Client: The target is NADH dehydrogenase [ubiquinone] 1 alpha subcomplex subunit 2: MGITLFRLASFTPKLKELRIILDPKGDTSKGVREYVERFYPNLKKSNPDLPILVRECSGVQPRLYARYGNGKEVSLSLANHAAPDIHKNLEAVGK

The starting antibody Fv, numbered sequentially along each chain, is: VH: QVQLVQSGAEVKKPGASVKVSCKASGYDFTRYSMHWVRQAPGQGLEWMGYINPSNGSTKYNEKFRGKATMTSDTSASTAYMELSSLRSDDTAVYYCARDLIGTLYFPYWGQGTTVTVSS VL: DIVMTQSPSTLSASVGDRVTITCKASQDIKDELAWYQQKPGKAPKLLISDANKLQSGVPSRFSGSGSGTEFTLTISSLQPDDFATYFCQQDYNQPATFGQGTKLEIK

Backbone model:
């Protein structure tokens, strides 16, 4: 269990939306399912005005989407990442 | 160290097309957007758009929609921009540039590719 | 599109001078402005992001200030290496737009 999982800072106000797409059963989504289950309440609590949307879809490869105030969208694969690596991806998009 | 190395100078006739490449190294190519910026002779800088290599999605400045086509090859860590139906006013230096995540700020630039369009 | 207007277009100064370049945005862009330096035949170099955040490796004589619609780049003691063209650029909305440039000439 990485200590970084408990060091969420408030994300940049430039970040306007996060979307997490995952497979409820697929092996490649195991880490992201664990991350969402364990950390979504804290993530939402630390960022109460930020929409953080989790969508489950069978057969998808898991992905993170971030949308910013300048209209830019970034997308990162979450496939086969452990929960600490998922956390690093969220920190990167929220800086 | 982050490096962006672009293809060499091109001389083209009006009506032709050109494809400029930008090979990236020193970072995870799929984590950052790749942008294209042009600079006509003696002129300022114009943002043309970007591609997200992780999923191939693109966003174009409307001025260049239909003129520019941006693609990437993640296995080669290379971004491409193709300019079609070239005109003399497409003569410029074309830069690839890597952003900071979520921004349109460019800490890293390629060396530039001069495209000259003349009869 | 957000229009970025720089002044002056050309600035002549001597080594050791304090110089200031101004950039105006056509609308409120908060602090979402960058400054670039470009030397002839070379790509632009990012100096400052978010109005006042100095990039790694950029000399401390460079500083930025401003918010909203008016921004400045200041070089506190001009060095020979600072002879270049400077551009501002907004990050507030797409398309990203640049100022027309300010050419800094050493007297």
């Amino acid at each position: 269990m990485g200590i970084t999982l408990f060091r969420l800072a408030s994300f940049t106000p430039k970040l306007k939306e996060l979307r997490i797409i995952l497979d409820p059963k697929g092996d490649t989504s195991k880490g992201v399912r664990e991350y969402v289950e364990r950390f979504y309440p804290n993530l939402k609590k630390s960022n109460p005005d930020l929409p953080i949307l989790v969508r489950e879809c069978s057969g998808v490869q898991p992905r993170l989407y971030a949308r910013y105030g300048n209209g830019k969208e970034v997308s990162l694969s979450l496939a086969n990442h452990a929960a600490p690596d998922i956390h690093k991806n969220l920190e990167a998009v929220g800086k | 160290q982050v490096q962006l190395v672009q293809s060499g100078a091109e001389v083209k006739k009006p009506g032709a097309s050109v494809k400029v490449s930008c090979k990236a190294s020193g970072y995870d190519f799929t984590r950052y957007s790749m942008h294209w910026v042009r600079q006509a002779p003696g002129q300022g800088l114009e943002w043309m758009g970007y591609i997200n290599p992780s999923n191939g999605s693109t966003k174009y400045n409307e001025k260049f929609r239909g003129k520019a086509t941006m693609t990437s090859d993640t296995s080669a860590s290379t971004a491409y921009m193709e300019l079609s139906s070239l005109r003399s006013d497409d003569t410029a230096v074309y830069y690839c540039a890597r952003d900071l995540i979520g921004t349109l700020y460019f800490p890293y630039w390629g060396q530039g590719t001069t495209v000259t369009v003349s009869s | 599109d957000i229009v970025m207007t720089q002044s002056p277009s050309t600035l002549s100064a001597s080594v050791g001078d304090r110089v200031t370049i101004t950039c105006k945005a056509s609308q409120d862009i908060k602090d979402e402005l960058a400054w670039y330096q470009q030397k002839p035949g070379k790509a632009p170099k990012l100096l400052i992001s978010d109005a006042n955040k100095l990039q790694s490796g950029v000399p401390s004589r460079f500083s930025g200030s401003g918010s909203g619609t008016e921004f400045t780049l200041t070089i506190s003691s001009l060095q020979p290496d600072d002879f270049a063209t400077y551009f501002c650029q907004q990050d507030y909305n797409q398309p990203a737009t640049f100022g027309q440039g300010t050419k800094l000439e050493i007297k």

Consultant: All structures and effects described here are expectations from a prediction model, not measurements, and real binding may differ.

Client: The first variant combines VH Y50I, VH N55Y and VL N93Y. VH Y50 rests against target K72 and hydrogen-bonds to the E73 backbone, while both asparagines only graze the target. What happens?

Consultant: Predicted affinity falls sharply, and no reliable pose emerges. Losing the tyrosine's contacts is a plausible cause, though either new ring could also crowd the interface. The start remains the running best.

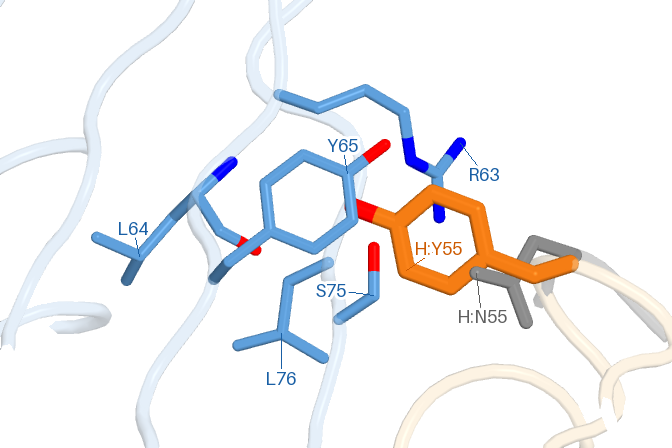
VH N55Y is overlaid on the earlier pose, with the old side chain gray, the new one orange, and target R63, Y65 and S75 blue. Throughout, dashed lines are the polar contacts of just the one model drawn; a bond that most other predictions lack is treated as absent in the text.

Client: What about VH T30S with VH Y50M? The threonine brushes target S75 and L76, and the tyrosine holds target K72 and E73.

Consultant: The predicted effect is strongly negative, and the binder cannot be placed with confidence. Both variants so far remove VH Y50, which suggests that it matters, although neither isolates it.

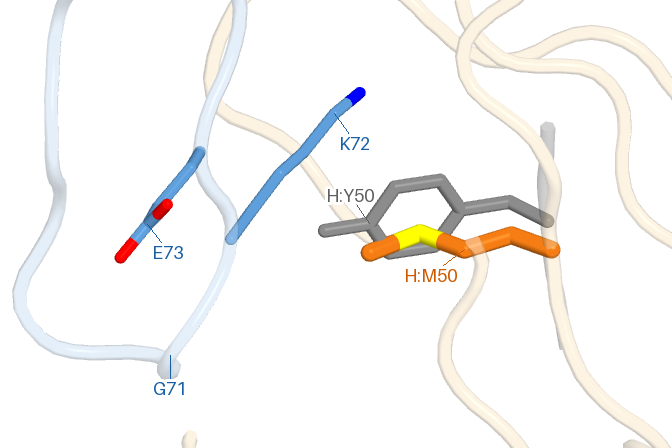
VH Y50M is shown beside target G71, K72 and E73.

Client: Next come VH R31G, VH T103L and VL E32R. The arginine contacts target L76 and N89, the threonine skims N70 and K72, and the glutamate lies against K14.

Consultant: This variant badly underperforms in silico, with no dependable pose. Glycine removes a contacting side chain, and arginine near target K14 would bring like charges together. Either could be responsible.

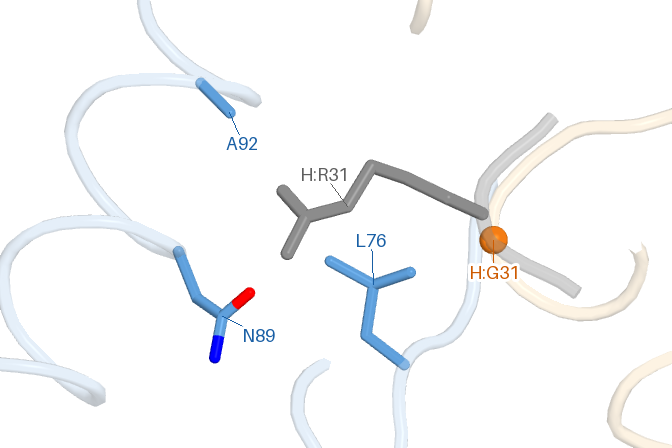
VH R31G is overlaid on the earlier pose near target L76, N89 and A92.

Client: How do VH N55D and VH I101V fare? The asparagine lightly touches target R63, Y65 and S75, and the isoleucine sits against target V93.

Consultant: Predicted affinity increases, making this the running best. VH D55 hydrogen-bonds to target S75, and VH V101 keeps the V93 contact. Elsewhere, VL E32 gains a salt bridge to target K14, while VH R31 stops packing against L76. The carboxylate may be a better acceptor for the serine hydroxyl, but the valine could contribute too.

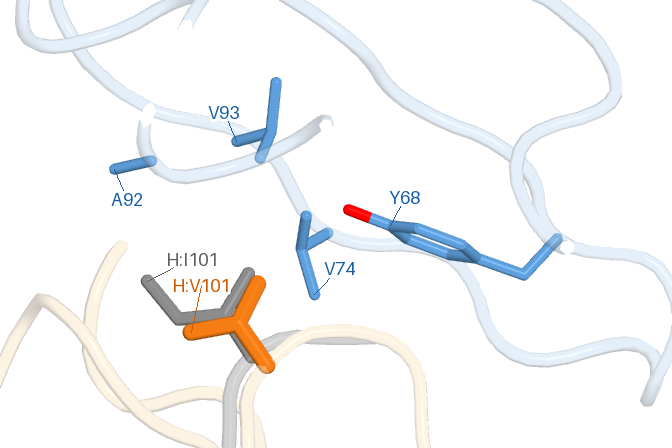
VH I101V appears with target Y68, V74, A92 and V93.

Client: On that background, consider VH S33E, VL Y92L and VL N93H. The serine hydrogen-bonds to target K72, and the other two graze target G69 and N70.

Consultant: Predicted affinity decreases steeply, leaving the pose uncertain. Glutamate complements lysine in charge, but it may be too long for the space that serine occupies. The VL substitutions cannot be excluded as causes.

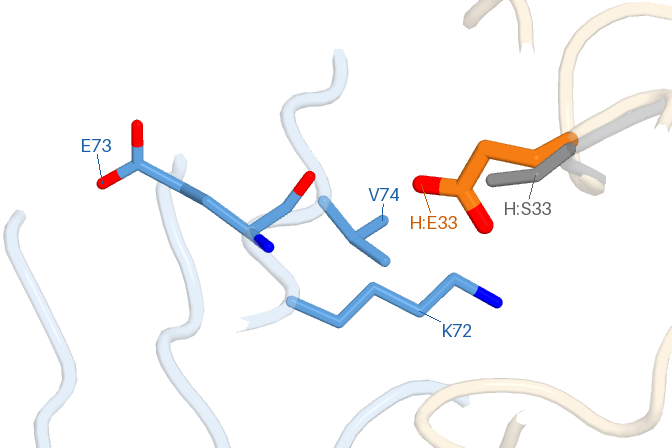
VH S33E is shown near target K72, E73 and V74.

Client: And VL Q94Y alone? The glutamine hydrogen-bonds to the backbone of target N70 and G71.

Consultant: It is predicted to impair binding severely, and no convincing complex forms. A rigid, bulky ring probably fits poorly against this target loop and cannot reproduce the amide's hydrogen bonds.

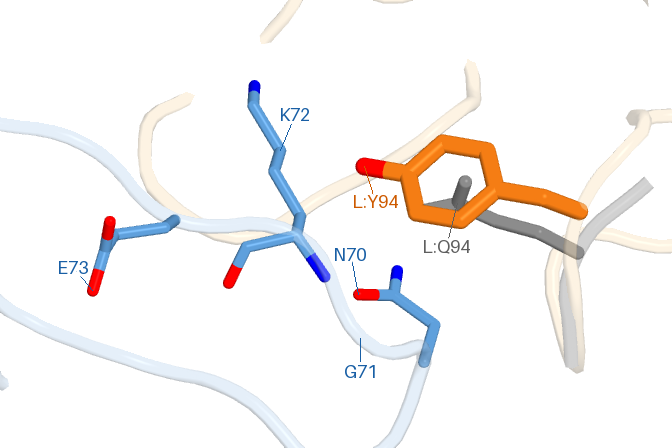
VL Q94Y is drawn beside target N70, G71, K72 and E73.

Client: What follows from VH D55S with VH G102P? The aspartate hydrogen-bonds to target S75, and the glycine's backbone to target N70.

Consultant: Predicted affinity falls a long way, with no trustworthy pose to inspect. Proline restricts the backbone and lacks an amide hydrogen, so it may distort CDR-H3. Serine also gives up the aspartate's charge and reach.

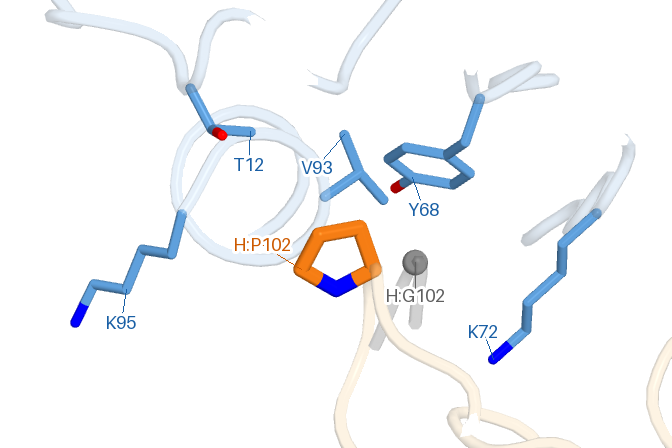
VH G102P appears among target Y68, K72, V93 and K95.

Client: VH F106L changes a CDR-H3 residue that has no lasting contact with the target. Does it register?

Consultant: The predicted effect is positive, and the substitution joins the running best. The leucine makes no stable contact either, and VH S54 loses a hydrogen bond to target R63, so the contacts do not explain the gain. An indirect effect on loop shape is possible.

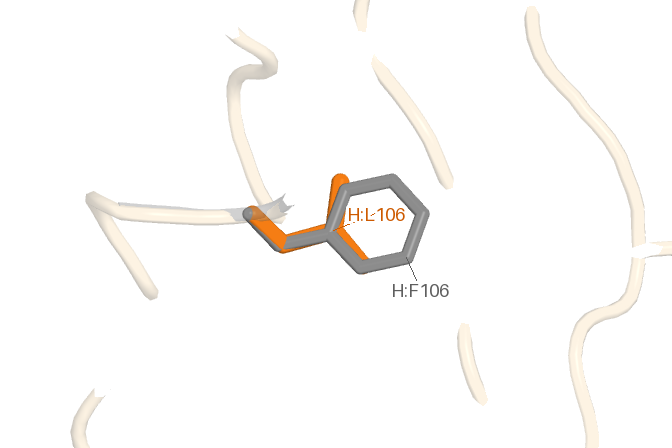
VH F106L is shown with no target residue close enough to draw.

Client: What does VL N93D do? The asparagine only brushes target N70.

Consultant: Predicted affinity is essentially unchanged, so the running best keeps asparagine. Aspartate touches target N70 just as lightly, and its charge apparently finds no partner.

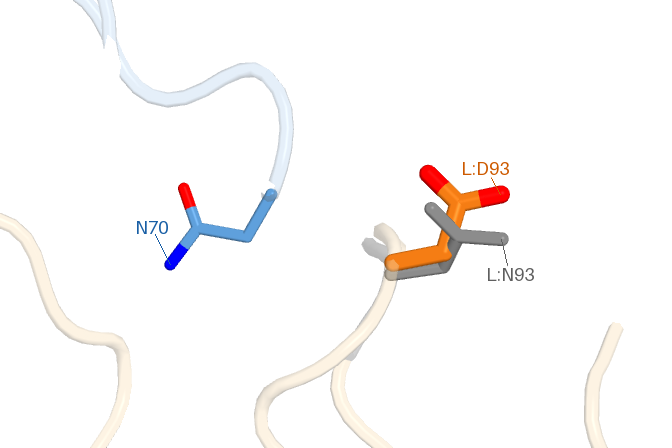
VL N93D is drawn next to target N70.

Client: Now take VH D55N and VL E32D. The aspartate hydrogen-bonds to target S75, and the glutamate forms a salt bridge with target K14.

Consultant: The pair underperforms the running best in silico. VL D32 preserves the salt bridge, whereas VH N55 merely grazes target R63 and S75. The lost hydrogen bond makes the VH substitution the likelier cause.

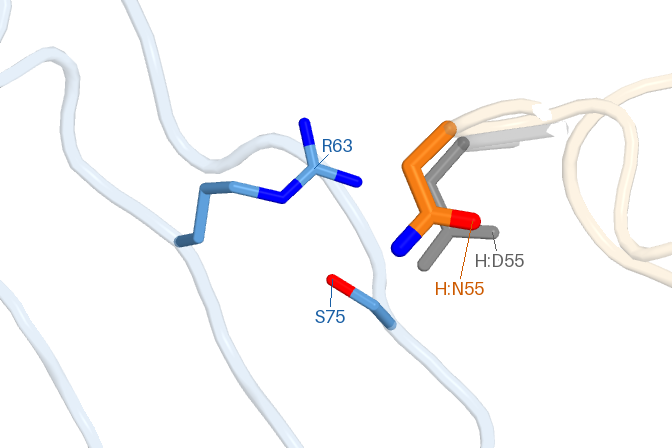
VH D55N appears with target R63 and S75.

Client: How about VH T30Y, VH R31F and VL Y92F? The threonine skims target L76, the arginine hydrogen-bonds to N89, and the tyrosine brushes G69 and N70.

Consultant: Predicted affinity rises, and all three enter the running best. VH Y30 lies against target L76 and hydrogen-bonds to the S77 backbone, while VH F31 covers L76 and N89. VH N52 also gains packing against target V74, and VH D55 a bond to the S75 backbone. VL F92 stays peripheral. Burying the target's leucine under two rings probably helps, though no substitution is isolated.

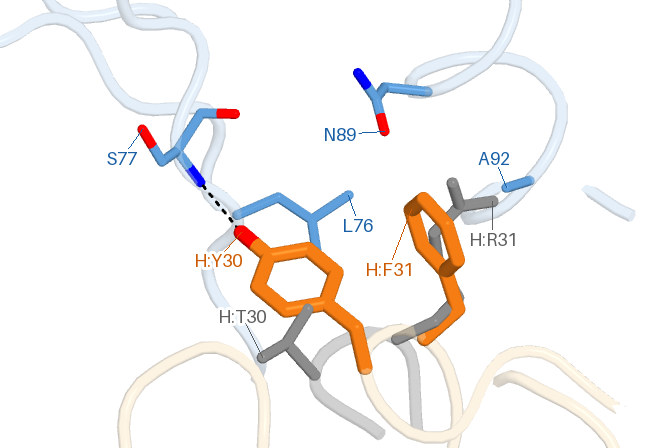
VH R31F and VH T30Y are shown with target L76, S77, N89 and A92.

Client: Next are VH T103E, VH L104I and VL D91N. The threonine rests on target K14, and the leucine grazes N70 and K72. The aspartate forms a salt bridge with target K14 and a hydrogen bond with N70.

Consultant: The predicted effect is negative. VL N91 keeps the hydrogen bond but loses the salt bridge, and VH E103 leans on target K14 without replacing it. VH I104 skims target N70, and VH V101 trades its V93 packing for a backbone bond to K72. The missing charge pair or the lost packing could account for the decline.

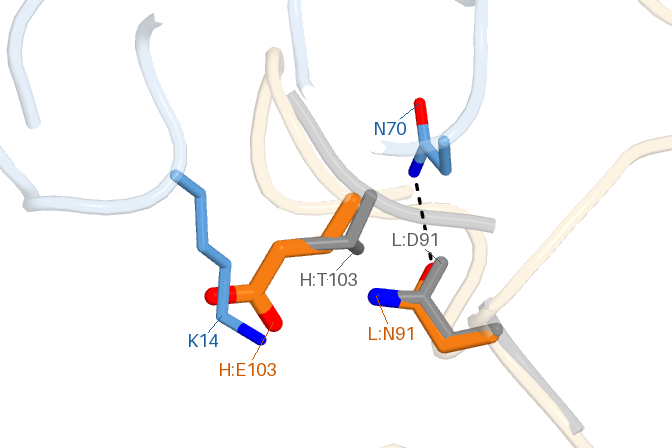
VH T103E and VL D91N appear beside target K14 and N70.

Client: What of VH Y30F, Y32L and S54G? VH Y30 contacts target L76 and S77, VH Y32 hydrogen-bonds to K95, and VH S54 bonds to R63 and the S75 backbone.

Consultant: Together they are predicted to impair binding. VH F30 and L32 make no persistent contact, VH G54 only brushes the target, and VH N52 loses its packing against target V74. The hydroxyl of VH Y30 may anchor its ring, but polar contacts disappear at all three sites, so the cause is unresolved.

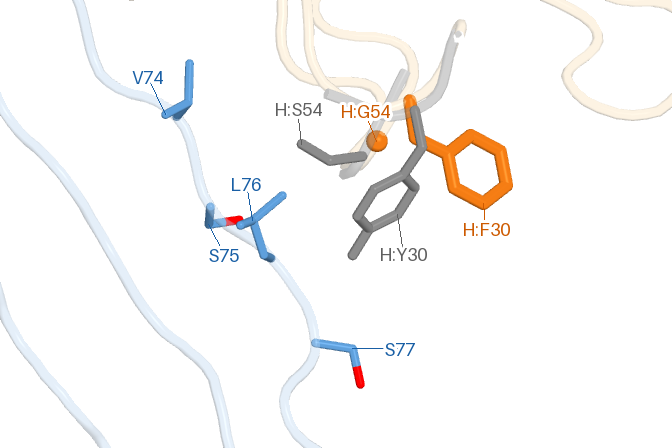
VH S54G and VH Y30F are drawn along target V74, S75, L76 and S77.

Client: And VH D55L with VH D99N? The first aspartate hydrogen-bonds to the side chain and backbone of target S75, and the second forms a salt bridge with target K72.

Consultant: There is a large decrease in predicted affinity, and the pose becomes unreliable. Leucine's side chain cannot hydrogen-bond and asparagine cannot form a salt bridge, so both substitutions may remove anchors.

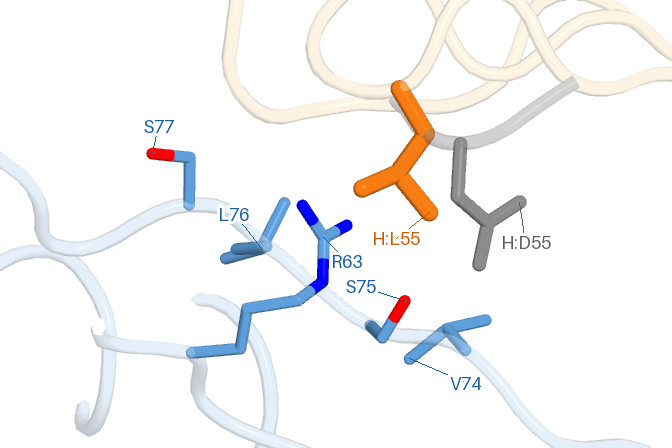
VH D55L is shown near target R63, V74, S75 and S77.

Client: Consider VL E32D, F92Y and Q94L. The glutamate pairs with target K14, the phenylalanine grazes G69 and N70, and the glutamine bonds to the backbone of N70 and G71.

Consultant: Predicted affinity holds about level, and the running best stands. VL D32 retains the salt bridge, and VL Y92 remains marginal. VL L94 bonds backbone to backbone with target N70 and rests on G71, while VH L104 settles against N70 and K72. New packing may offset the lost amide, so VL position 94 seems to accommodate leucine where it does not accommodate tyrosine.

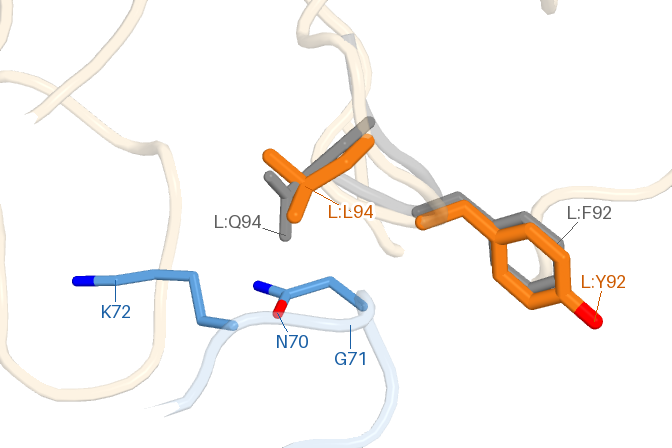
VL Q94L and VL F92Y appear with target N70, G71 and K72.

Client: What happens with VH N52D and VL Q94M? The asparagine bonds to the target's E73 backbone and lies against V74, and the glutamine bonds to target N70 and G71.

Consultant: In silico, this variant underperforms by a wide margin. VL M94 makes contacts much like the leucine's and also reaches target K72. VH D52, however, hardly touches the target, VH Y30 loses its hold on L76 and S77, and VH D55 loses its bond to the S75 backbone. That points toward VH N52D, perhaps because aspartate cannot donate a hydrogen bond to a backbone carbonyl.

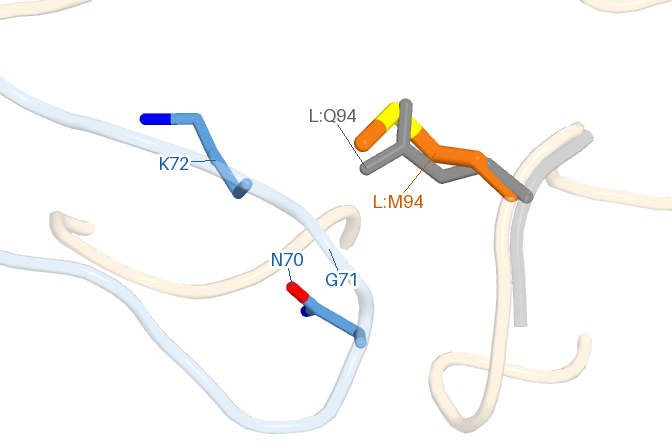
VL Q94M is drawn beside target N70, G71 and K72.

Client: How do VL D91L and VL Q94N compare? The aspartate engages target K14 and N70, and the glutamine the backbone of N70 and G71.

Consultant: The predicted effect is heavily negative. VL L91 just brushes target N70, and VL N94 has no stable contact. VH G102 loses its bond to target N70, although VH L104 gains packing there. Leucine removes the charge facing target K14, and asparagine may be too short to reach the loop.

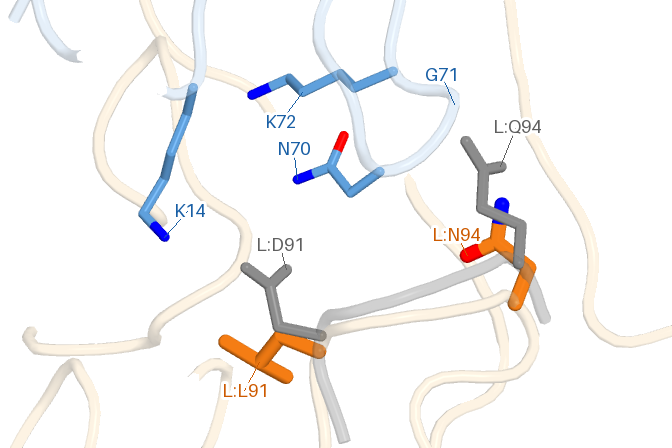
VL Q94N and VL D91L are shown with target K14, N70, G71 and K72.

Client: What about VH D55S by itself? The aspartate bonds to both the side chain and the backbone of target S75.

Consultant: Predicted affinity falls sharply. Serine only grazes target R63 and S75, VH Y30 loses its L76 and S77 contacts, and VH N52 no longer packs against V74. This single substitution suggests that the aspartate steadies its neighbors along the target strand.

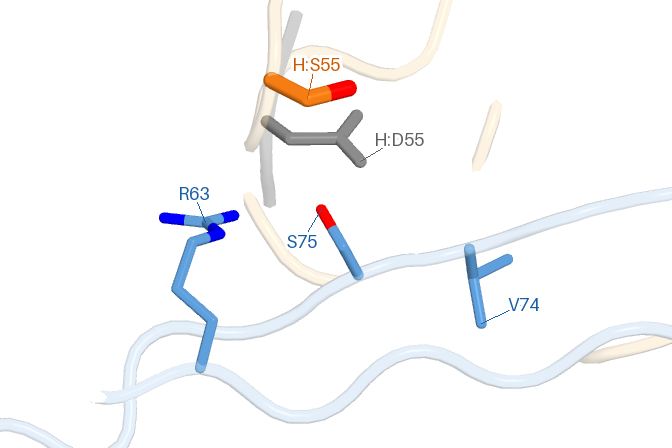
VH D55S appears near target R63, V74 and S75.

Client: Which design is best overall?

Consultant: It is the one carrying VH T30Y, R31F, N55D, I101V and F106L with VL Y92F. It far outperforms the start in silico, and its interface is confidently predicted.

Its sequence is: VH: QVQLVQSGAEVKKPGASVKVSCKASGYDFYFYSMHWVRQAPGQGLEWMGYINPSDGSTKYNEKFRGKATMTSDTSASTAYMELSSLRSDDTAVYYCARDLVGTLYLPYWGQGTTVTVSS VL: DIVMTQSPSTLSASVGDRVTITCKASQDIKDELAWYQQKPGKAPKLLISDANKLQSGVPSRFSGSGSGTEFTLTISSLQPDDFATYFCQQDFNQPATFGQGTKLEIK

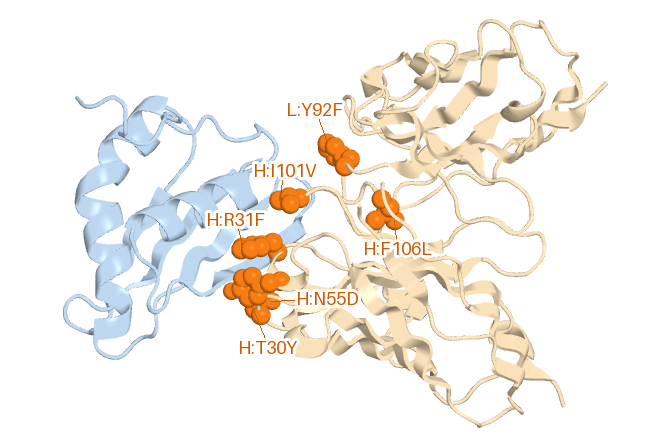
The whole final complex shows the target in pale blue, the binder in pale orange, and side chains that differ from the start as orange spheres.

Client: So what does this target want from a binder?

Consultant: The predictions favor hydrogen-bonding partners along the target strand from K72 to S77. Aspartate at VH 55 has the clearest support, alongside asparagine at VH 52 and serine at VH 54. They also favor tyrosine at VH 30 and phenylalanine at VH 31 over target L76, valine at VH 101 against V93, and leucine at VH 106, away from the contacts.

In the favored design, target K72 meets VH D99, S33 and Y50, while target K14 meets the acidic VL E32, D50 and D91. The target's N70 and G71 loop is held by VH G102 and VL Q94, with leucine a plausible alternative at the latter.

The predictions argue most directly against serine at VH 55 and tyrosine at VL 94. With less certainty, because those substitutions come in groups, they discourage replacing VH Y50, neutralizing or reversing the charges facing target K14 and K72, and placing aspartate at VH 52 or proline at VH 102.